# Mutating a nanobody against a HEPN domain-containing protein

The starting design is a 118-residue nanobody, and its target is a HEPN domain-containing protein from Flavobacteriaceae. All structures and binding outcomes here are computed, and none is measured.

Target sequence: MARKYLSQAKKELGKKEAFYIALEKALHNFLKAKLNIETSDISKEKITSLLEDRNIDAATINEFMEVLDDCDFARYTPTTNVMMQQEFDKAKQVITKIDKQL

Starting nanobody: QVQLQESGGGLVQPGGSLRLSCAASGSTSRINVYGWYRQVPGKERELVATINSRGKTGFADSARGRFTISRGNAKNTVYLQMNNLKPEDTAVYYCWSLEGWFEGVETWGQGTQVTVSS

Numbering is sequential along each chain, with no antibody numbering scheme.

The nanobody sits on a mostly helical surface. In CDR1, R30 hydrogen bonds to the backbone of target I42, and N32 to target D72. CDR2 supplies salt bridges, from R54 to target D69 and from K56 to target D70. In CDR3, W96 and L98 rest against target Y76, while W101 and F102 lie around target E24 and H28.

Each round mutates the working design, meaning the best so far, and is compared with it.

## Round 1: F59L/G100N

The F59L/G100N variant's predicted affinity stays about level with the working design. CDR2 position 59 only grazes target P78 with either side chain. In CDR3, G100 brushes target D72, and asparagine adds faint contact with D41 and I42. Neither position appears to contribute much, and the starting design is kept.

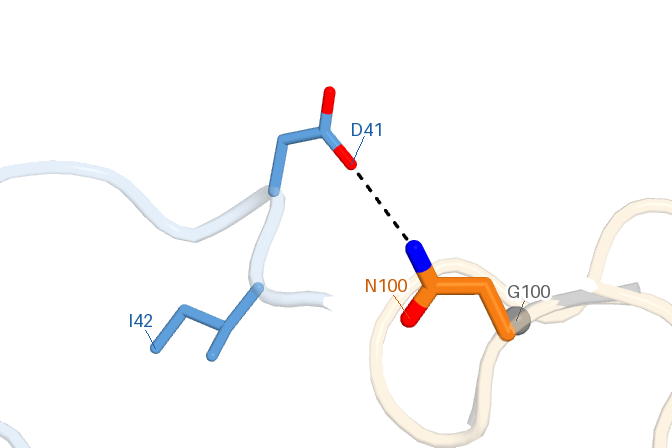
G100N near target D41 and I42, with the old side chain gray, the new one orange and target residues blue. The close-ups each come from a single predicted structure, whose polar contacts are dashed; the text follows the consensus of the predictions, so the two can differ.

## Round 2: S53F/T57W/W101Y

Introducing S53F/T57W/W101Y is expected to leave binding intact. In CDR2, F53 replaces serine's hydrogen bonds to target K44 and D69 with packing, and W57 stays peripheral. Y101 leaves target E24 and H28 but keeps I47 and L68, and hydrogen bonds to D69. Tyrosine, like tryptophan, offers both a ring and a donor, which may explain the tolerance. Nothing is carried forward.

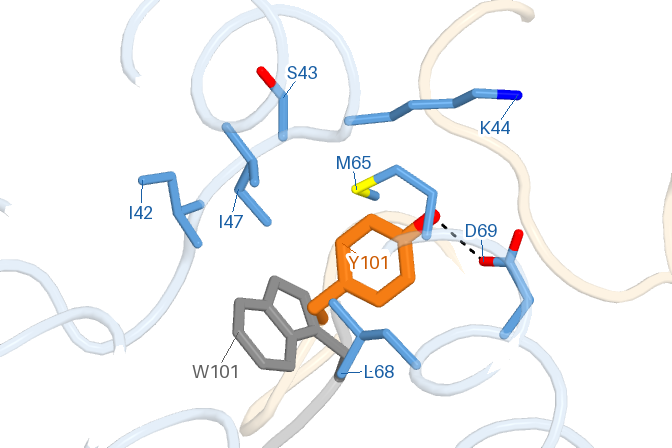
W101Y with target I42, S43, K44, I47, M65, L68 and D69.

## Round 3: S53F/R54Y/T57Y

S53F/R54Y/T57Y, compared with the working design, is predicted to reduce affinity. The variant cannot be placed reliably, so its contacts are unknown. Round 2 tolerated F53 and a large ring at 57, which casts suspicion on R54Y: tyrosine cannot replace the salt bridge to target D69. The starting design stays.

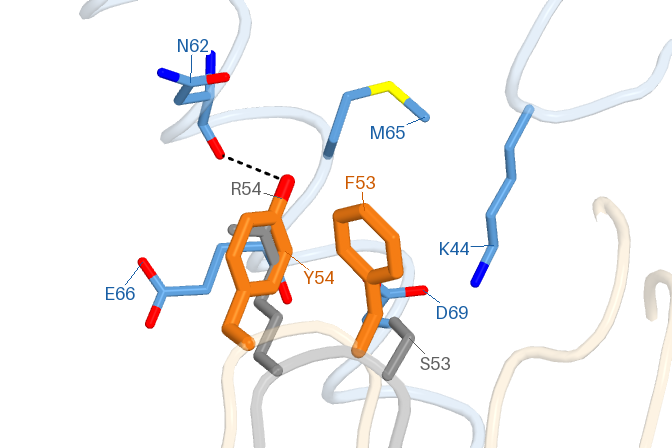
R54Y and S53F with target K44, N62, M65, E66 and D69.

## Round 4: N32T/T50M/S53T

When N32T/T50M/S53T is modeled, the complex is stabilized. All three positions trade hydrogen bonds for packing. T32 leaves target D72 for K44, M50 leaves the Y76 backbone to lie against F73 and Y76, and T53 leaves K44 and D69 for E45.

The binder's N52 now hydrogen bonds to target D69 and D72, perhaps compensating. No single mutation can take the credit, and all three enter the working design.

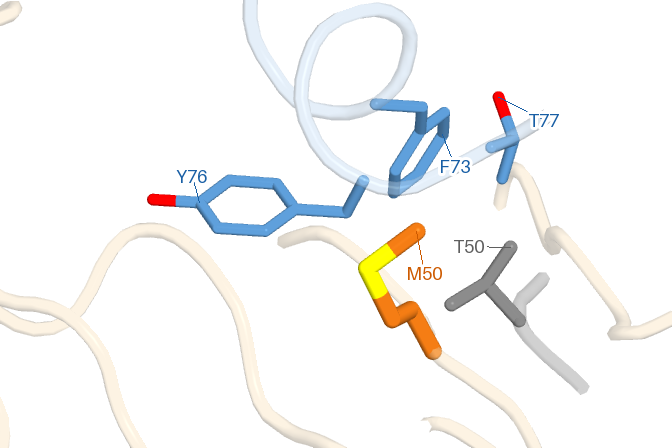
T50M with target F73, Y76 and T77.

## Round 5: N52L/T53S/R54K

The short version for N52L/T53S/R54K: much worse predicted binding. No trustworthy pose emerges. Leucine cannot make N52's hydrogen bonds to target D69 and D72, and lysine has less reach than R54, which lay along M65 and paired with D69. Either could matter, while T53S simply restores the starting residue. The variant is dropped.

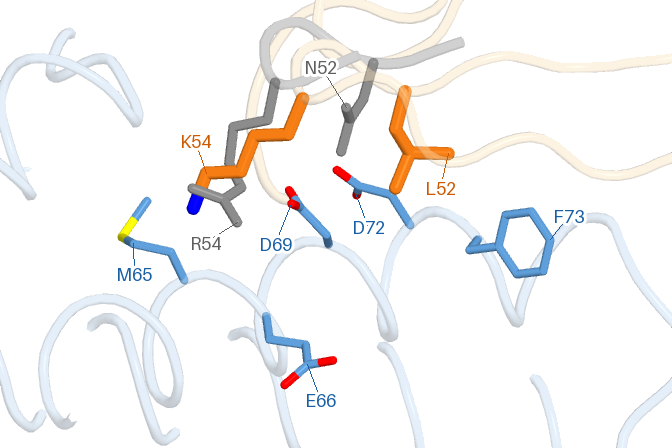
N52L and R54K with target M65, E66, D69, D72 and F73.

## Round 6: R54K/T57R/W101F

The R54K/T57R/W101F variant's affinity probably sinks far below the working design. K54 keeps the bridge to target D69 but loses M65, and R57 merely skims F73. F101 retains K44, I47 and L68, but loses E24, H28 and the hydrogen bond to the I42 backbone. The binder's N52 also loses its hydrogen bonds.

Preserving charge and aromaticity appears insufficient here, and the variant is set aside.

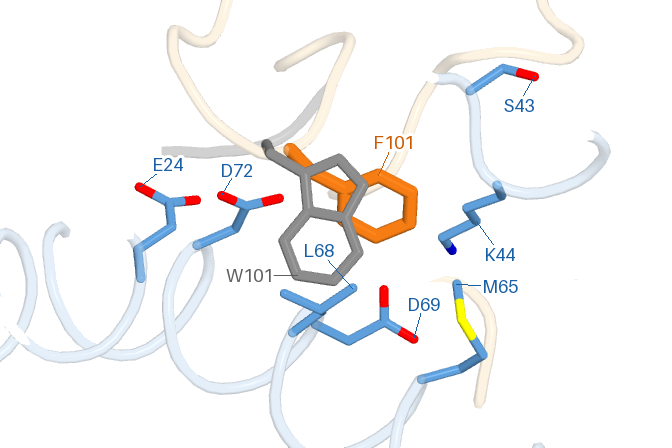
W101F with target E24, S43, K44, M65, L68, D69 and D72, the old binder laid onto the new pose.

## Round 7: R30G/M50T

Introducing R30G/M50T is predicted to lower binding sharply. Glycine removes R30's current salt bridge to target D41 and may loosen CDR1. T50 only skims target F73 and Y76, which methionine covered, and the binder's N52 again loses its hydrogen bonds. The two mutations' effects cannot be separated, and neither is kept.

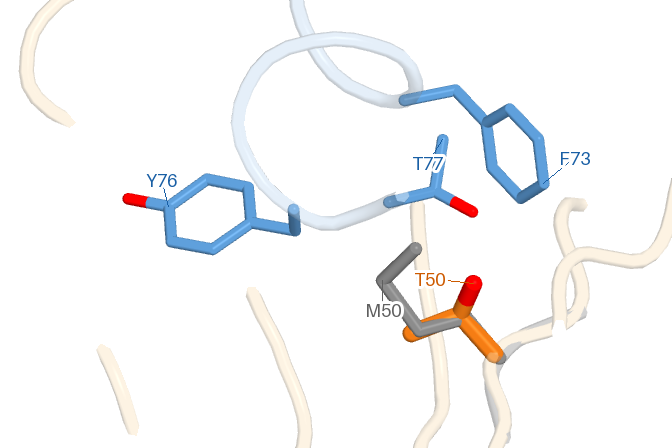
M50T with target F73, Y76 and T77, the old binder laid onto the new pose.

## Round 8: K56R/G104N

K56R/G104N is predicted to preserve affinity. The pose shifts, and R56 bridges target D70 and E87 while keeping lysine's contact with F73. In CDR3, N104 hydrogen bonds to target E24, where glycine made no lasting contact.

Meanwhile, the binder's N52 loses its bonds to target D69 and D72, and W101 leaves E24. Gains and losses plausibly cancel, so the working design stands.

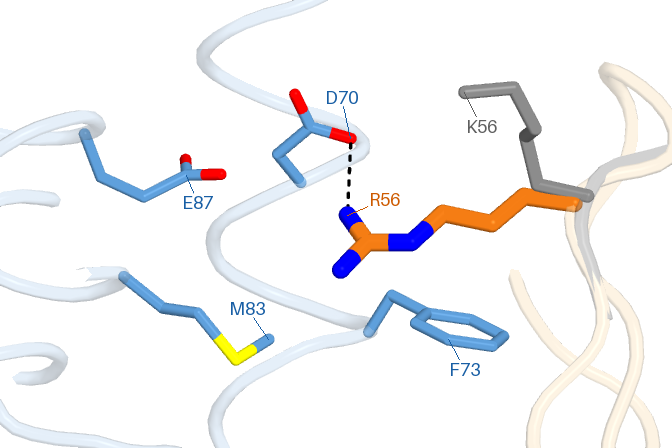
K56R with target D70, F73, M83 and E87, the old binder laid onto the new pose.

## Round 9: R30S/K56R

When R30S/K56R is modeled, the complex is essentially unaffected. S30 gives up the salt bridge to target D41, while R56 keeps its contacts with D69 and F73 and adds a bridge to D70. The D41 bridge thus looks expendable, at least alongside R56, so its loss alone is a doubtful explanation for round 7. Neither mutation is adopted.

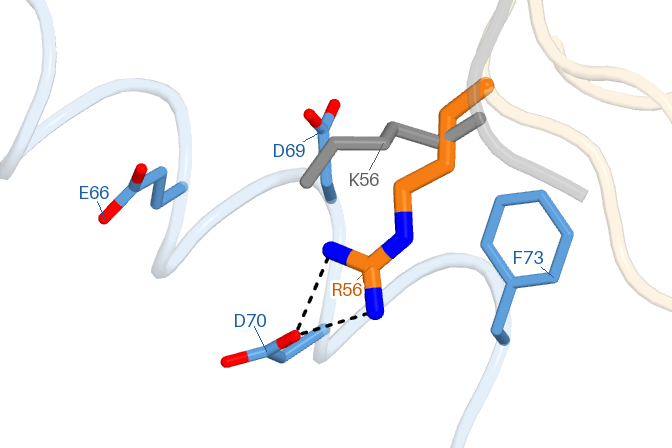
K56R with target E66, D69, D70 and F73.

## Round 10: T53A/L98I

The short version for T53A/L98I: likely no change in binding. Alanine touches target E45 as threonine did, suggesting that the hydroxyl at 53 is unnecessary. In CDR3, I98 makes lighter contact with target Y76 than leucine, at no evident cost. The working design remains that of round 4.

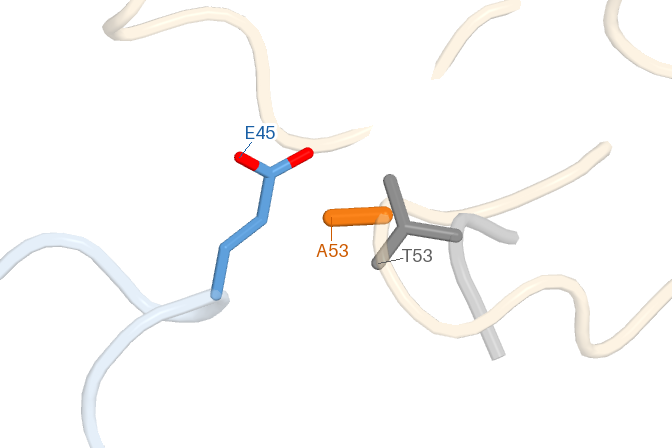
T53A beside target E45.

## Round 11: N52T/R54Y/W101H

The N52T/R54Y/W101H variant's affinity probably falls far below the working design, and its position on the target is uncertain. Threonine is shorter than N52, which reached target D69 and D72. Tyrosine lacks R54's charge, and histidine offers less surface than W101 to target I47 and L68. Any of these could contribute, and none is kept.

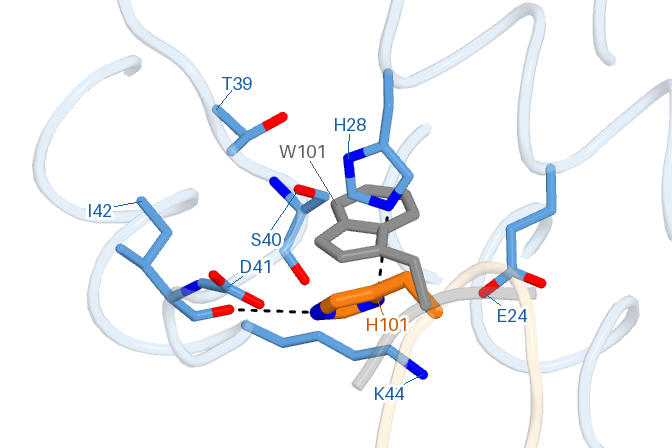
W101H with target E24, H28, T39, S40, D41, I42 and K44.

## Round 12: K56R/E103K/G104N

Introducing K56R/E103K/G104N is expected to raise binding. As in round 8, the pose shifts, R56 bridges target D70 and E87, N104 bonds to E24, and the binder's N52 loses its hydrogen bonds.

The only sequence difference from that round is E103K in CDR3, so it makes the difference in this background. Yet neither glutamate nor lysine contacts the target steadily. A plausible inference is that reversing the charge suits this acidic surface at longer range. All three mutations are carried forward.

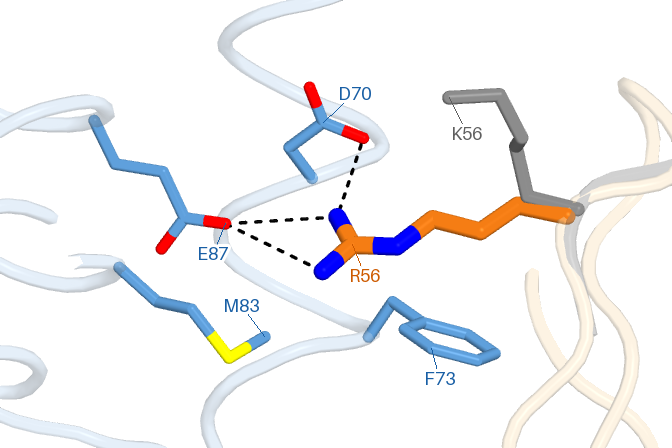
K56R with target D70, F73, M83 and E87, the old binder laid onto the new pose.

## Round 13: I51Q/R54K/W101R

I51Q/R54K/W101R is predicted to reduce affinity greatly. CDR2 position 51 remains marginal, and K54 keeps the bridge to target D69 but loses that to E66. W101 now lies among target I42, I47, M65 and L68, and arginine loses those hydrophobic contacts.

Both K54 and R101 also sit near target K44, where like charges should repel. Even on an acidic surface, the placement of positive charge seems to matter. The variant is dropped.

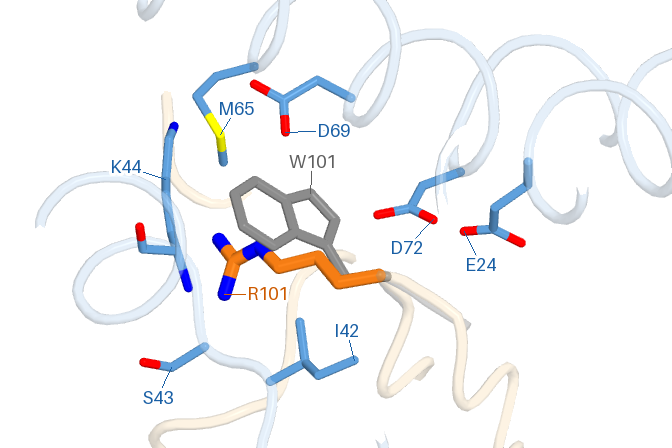
W101R with target E24, I42, S43, K44, M65, D69 and D72.

## Round 14: M50T/V105I

When M50T/V105I is modeled, the complex is stabilized. T50 exchanges methionine's packing against target F73, Y76 and T77 for a hydrogen bond to T77. CDR3 position 105 has no persistent target contact before or after.

M50T also appeared in round 7's large predicted loss, with a different partner mutation and no such bond. Its value may depend on the pose, though an indirect effect of V105I is possible too. Both join the working design.

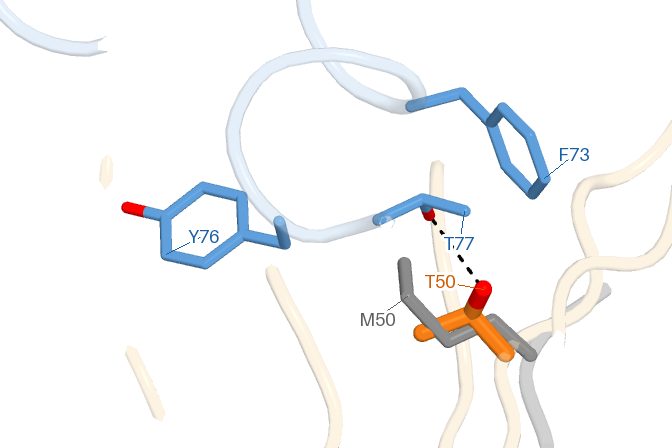
M50T with target F73, Y76 and T77.

## Round 15: T53N/R56Y/F102N

The short version for T53N/R56Y/F102N: likely much worse binding. Position 53 loses only a faint contact with target D69. Y56 keeps F73 but forfeits the bridges to D70 and E87. F102 nestled against target L27, L31, I42 and L68, all of which asparagine loses.

N102's new hydrogen bonds, involving target E24 and T39, apparently cannot offset the lost burial and charge pairing. Nothing is retained.

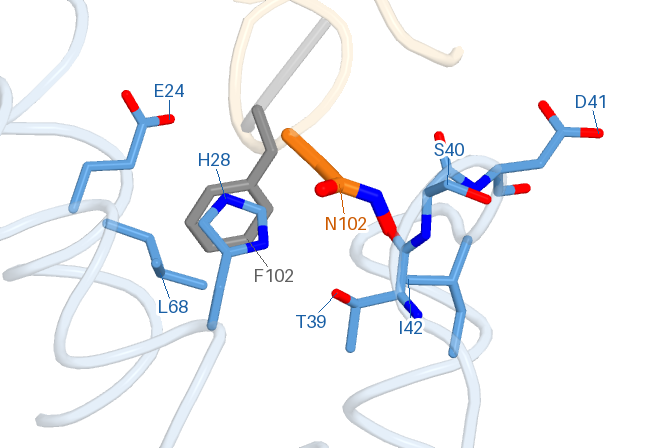
F102N with target E24, H28, T39, S40, D41, I42 and L68.

## Round 16: L98P/W101M

The L98P/W101M variant's predicted affinity sinks far below the working design. P98 keeps target Y76 but loses D72, and proline may distort CDR3. M101 lies by target E24 and H28, abandoning tryptophan's contacts with I47, M65 and L68 and its hydrogen bond to D69. A flexible hydrophobic chain seems a poor substitute for the ring, although the proline may share responsibility. Neither is kept.

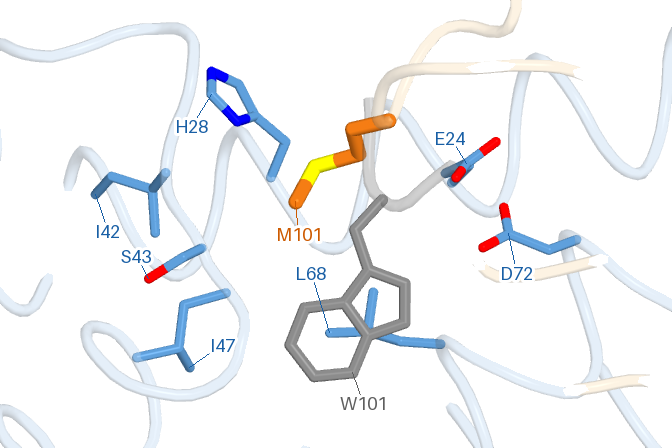
W101M with target E24, H28, I42, S43, I47, L68 and D72.

## Round 17: R56Y/L98F/F102I

Introducing R56Y/L98F/F102I is predicted to lower binding substantially. Y56 again loses the bridges to target D70 and E87. F98 keeps D72 and Y76 and adds R75, but I102 retains only H28 from phenylalanine's broad patch. Isoleucine may be too short to fill that site, though R56Y accompanies both substitutions tried at 102 and could explain much of either loss. The working design stands.

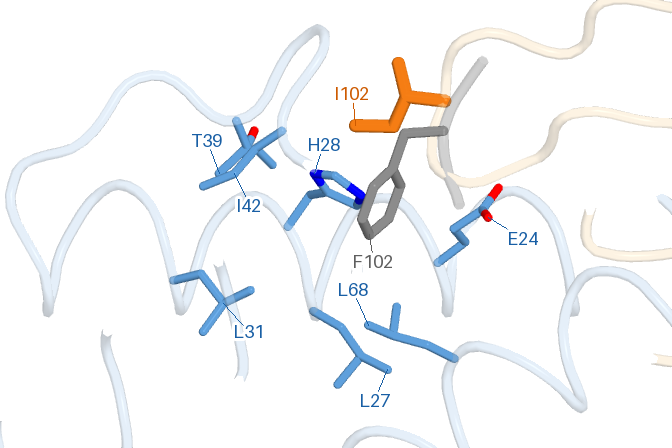
F102I with target E24, L27, H28, L31, T39, I42 and L68.

## The resulting design

The best design comes from round 14 and carries N32T/S53T/K56R/E103K/G104N/V105I, with position 50 back to threonine. It is predicted to bind far better than the start, and its interface is modeled with confidence.

Final nanobody: QVQLQESGGGLVQPGGSLRLSCAASGSTSRITVYGWYRQVPGKERELVATINTRGRTGFADSARGRFTISRGNAKNTVYLQMNNLKPEDTAVYYCWSLEGWFKNIETWGQGTQVTVSS

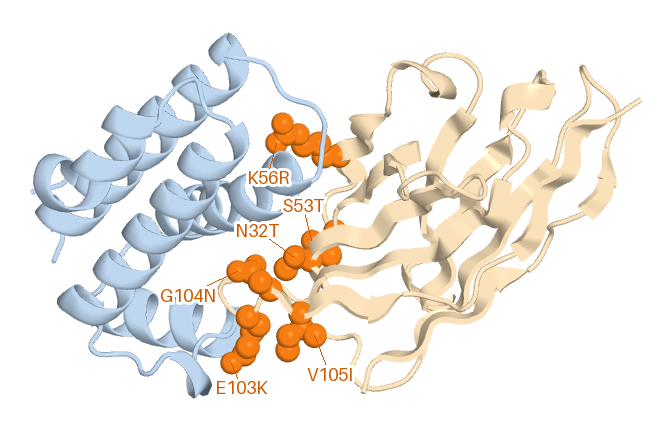
The whole final complex, with the target pale blue, the binder pale orange and side chains that differ from the start as orange spheres.

## What this target wants from a binder

The predictions favor large aromatic side chains in CDR3. W101 covers target I47, M65 and L68 and hydrogen bonds to D69, and tyrosine is the only replacement seen without a predicted loss. F102 covers target L27, H28, L31 and I42. Nearby, W96 and L98 rest on target Y76.

They also favor positive charge facing the acidic residues: arginine at 54 for target E66 and D69, and arginine or lysine at 56 for D70, with arginine also reaching E87. Lysine is preferred to glutamate at 103. Small polar residues complete the interface, with T32 bonding to target D72, T50 to T77 and N104 to E24. Binder positions 53, 57, 59 and 100 appear more permissive.

The predictions argue against replacing R54, even with lysine, against tyrosine at 56, against non-aromatic or smaller rings than tyrosine at 101, and against shrinking F102. They also discourage new positive charge beside target K44. Because these mutations were tried in combination, each warning is an inference from the pattern across rounds.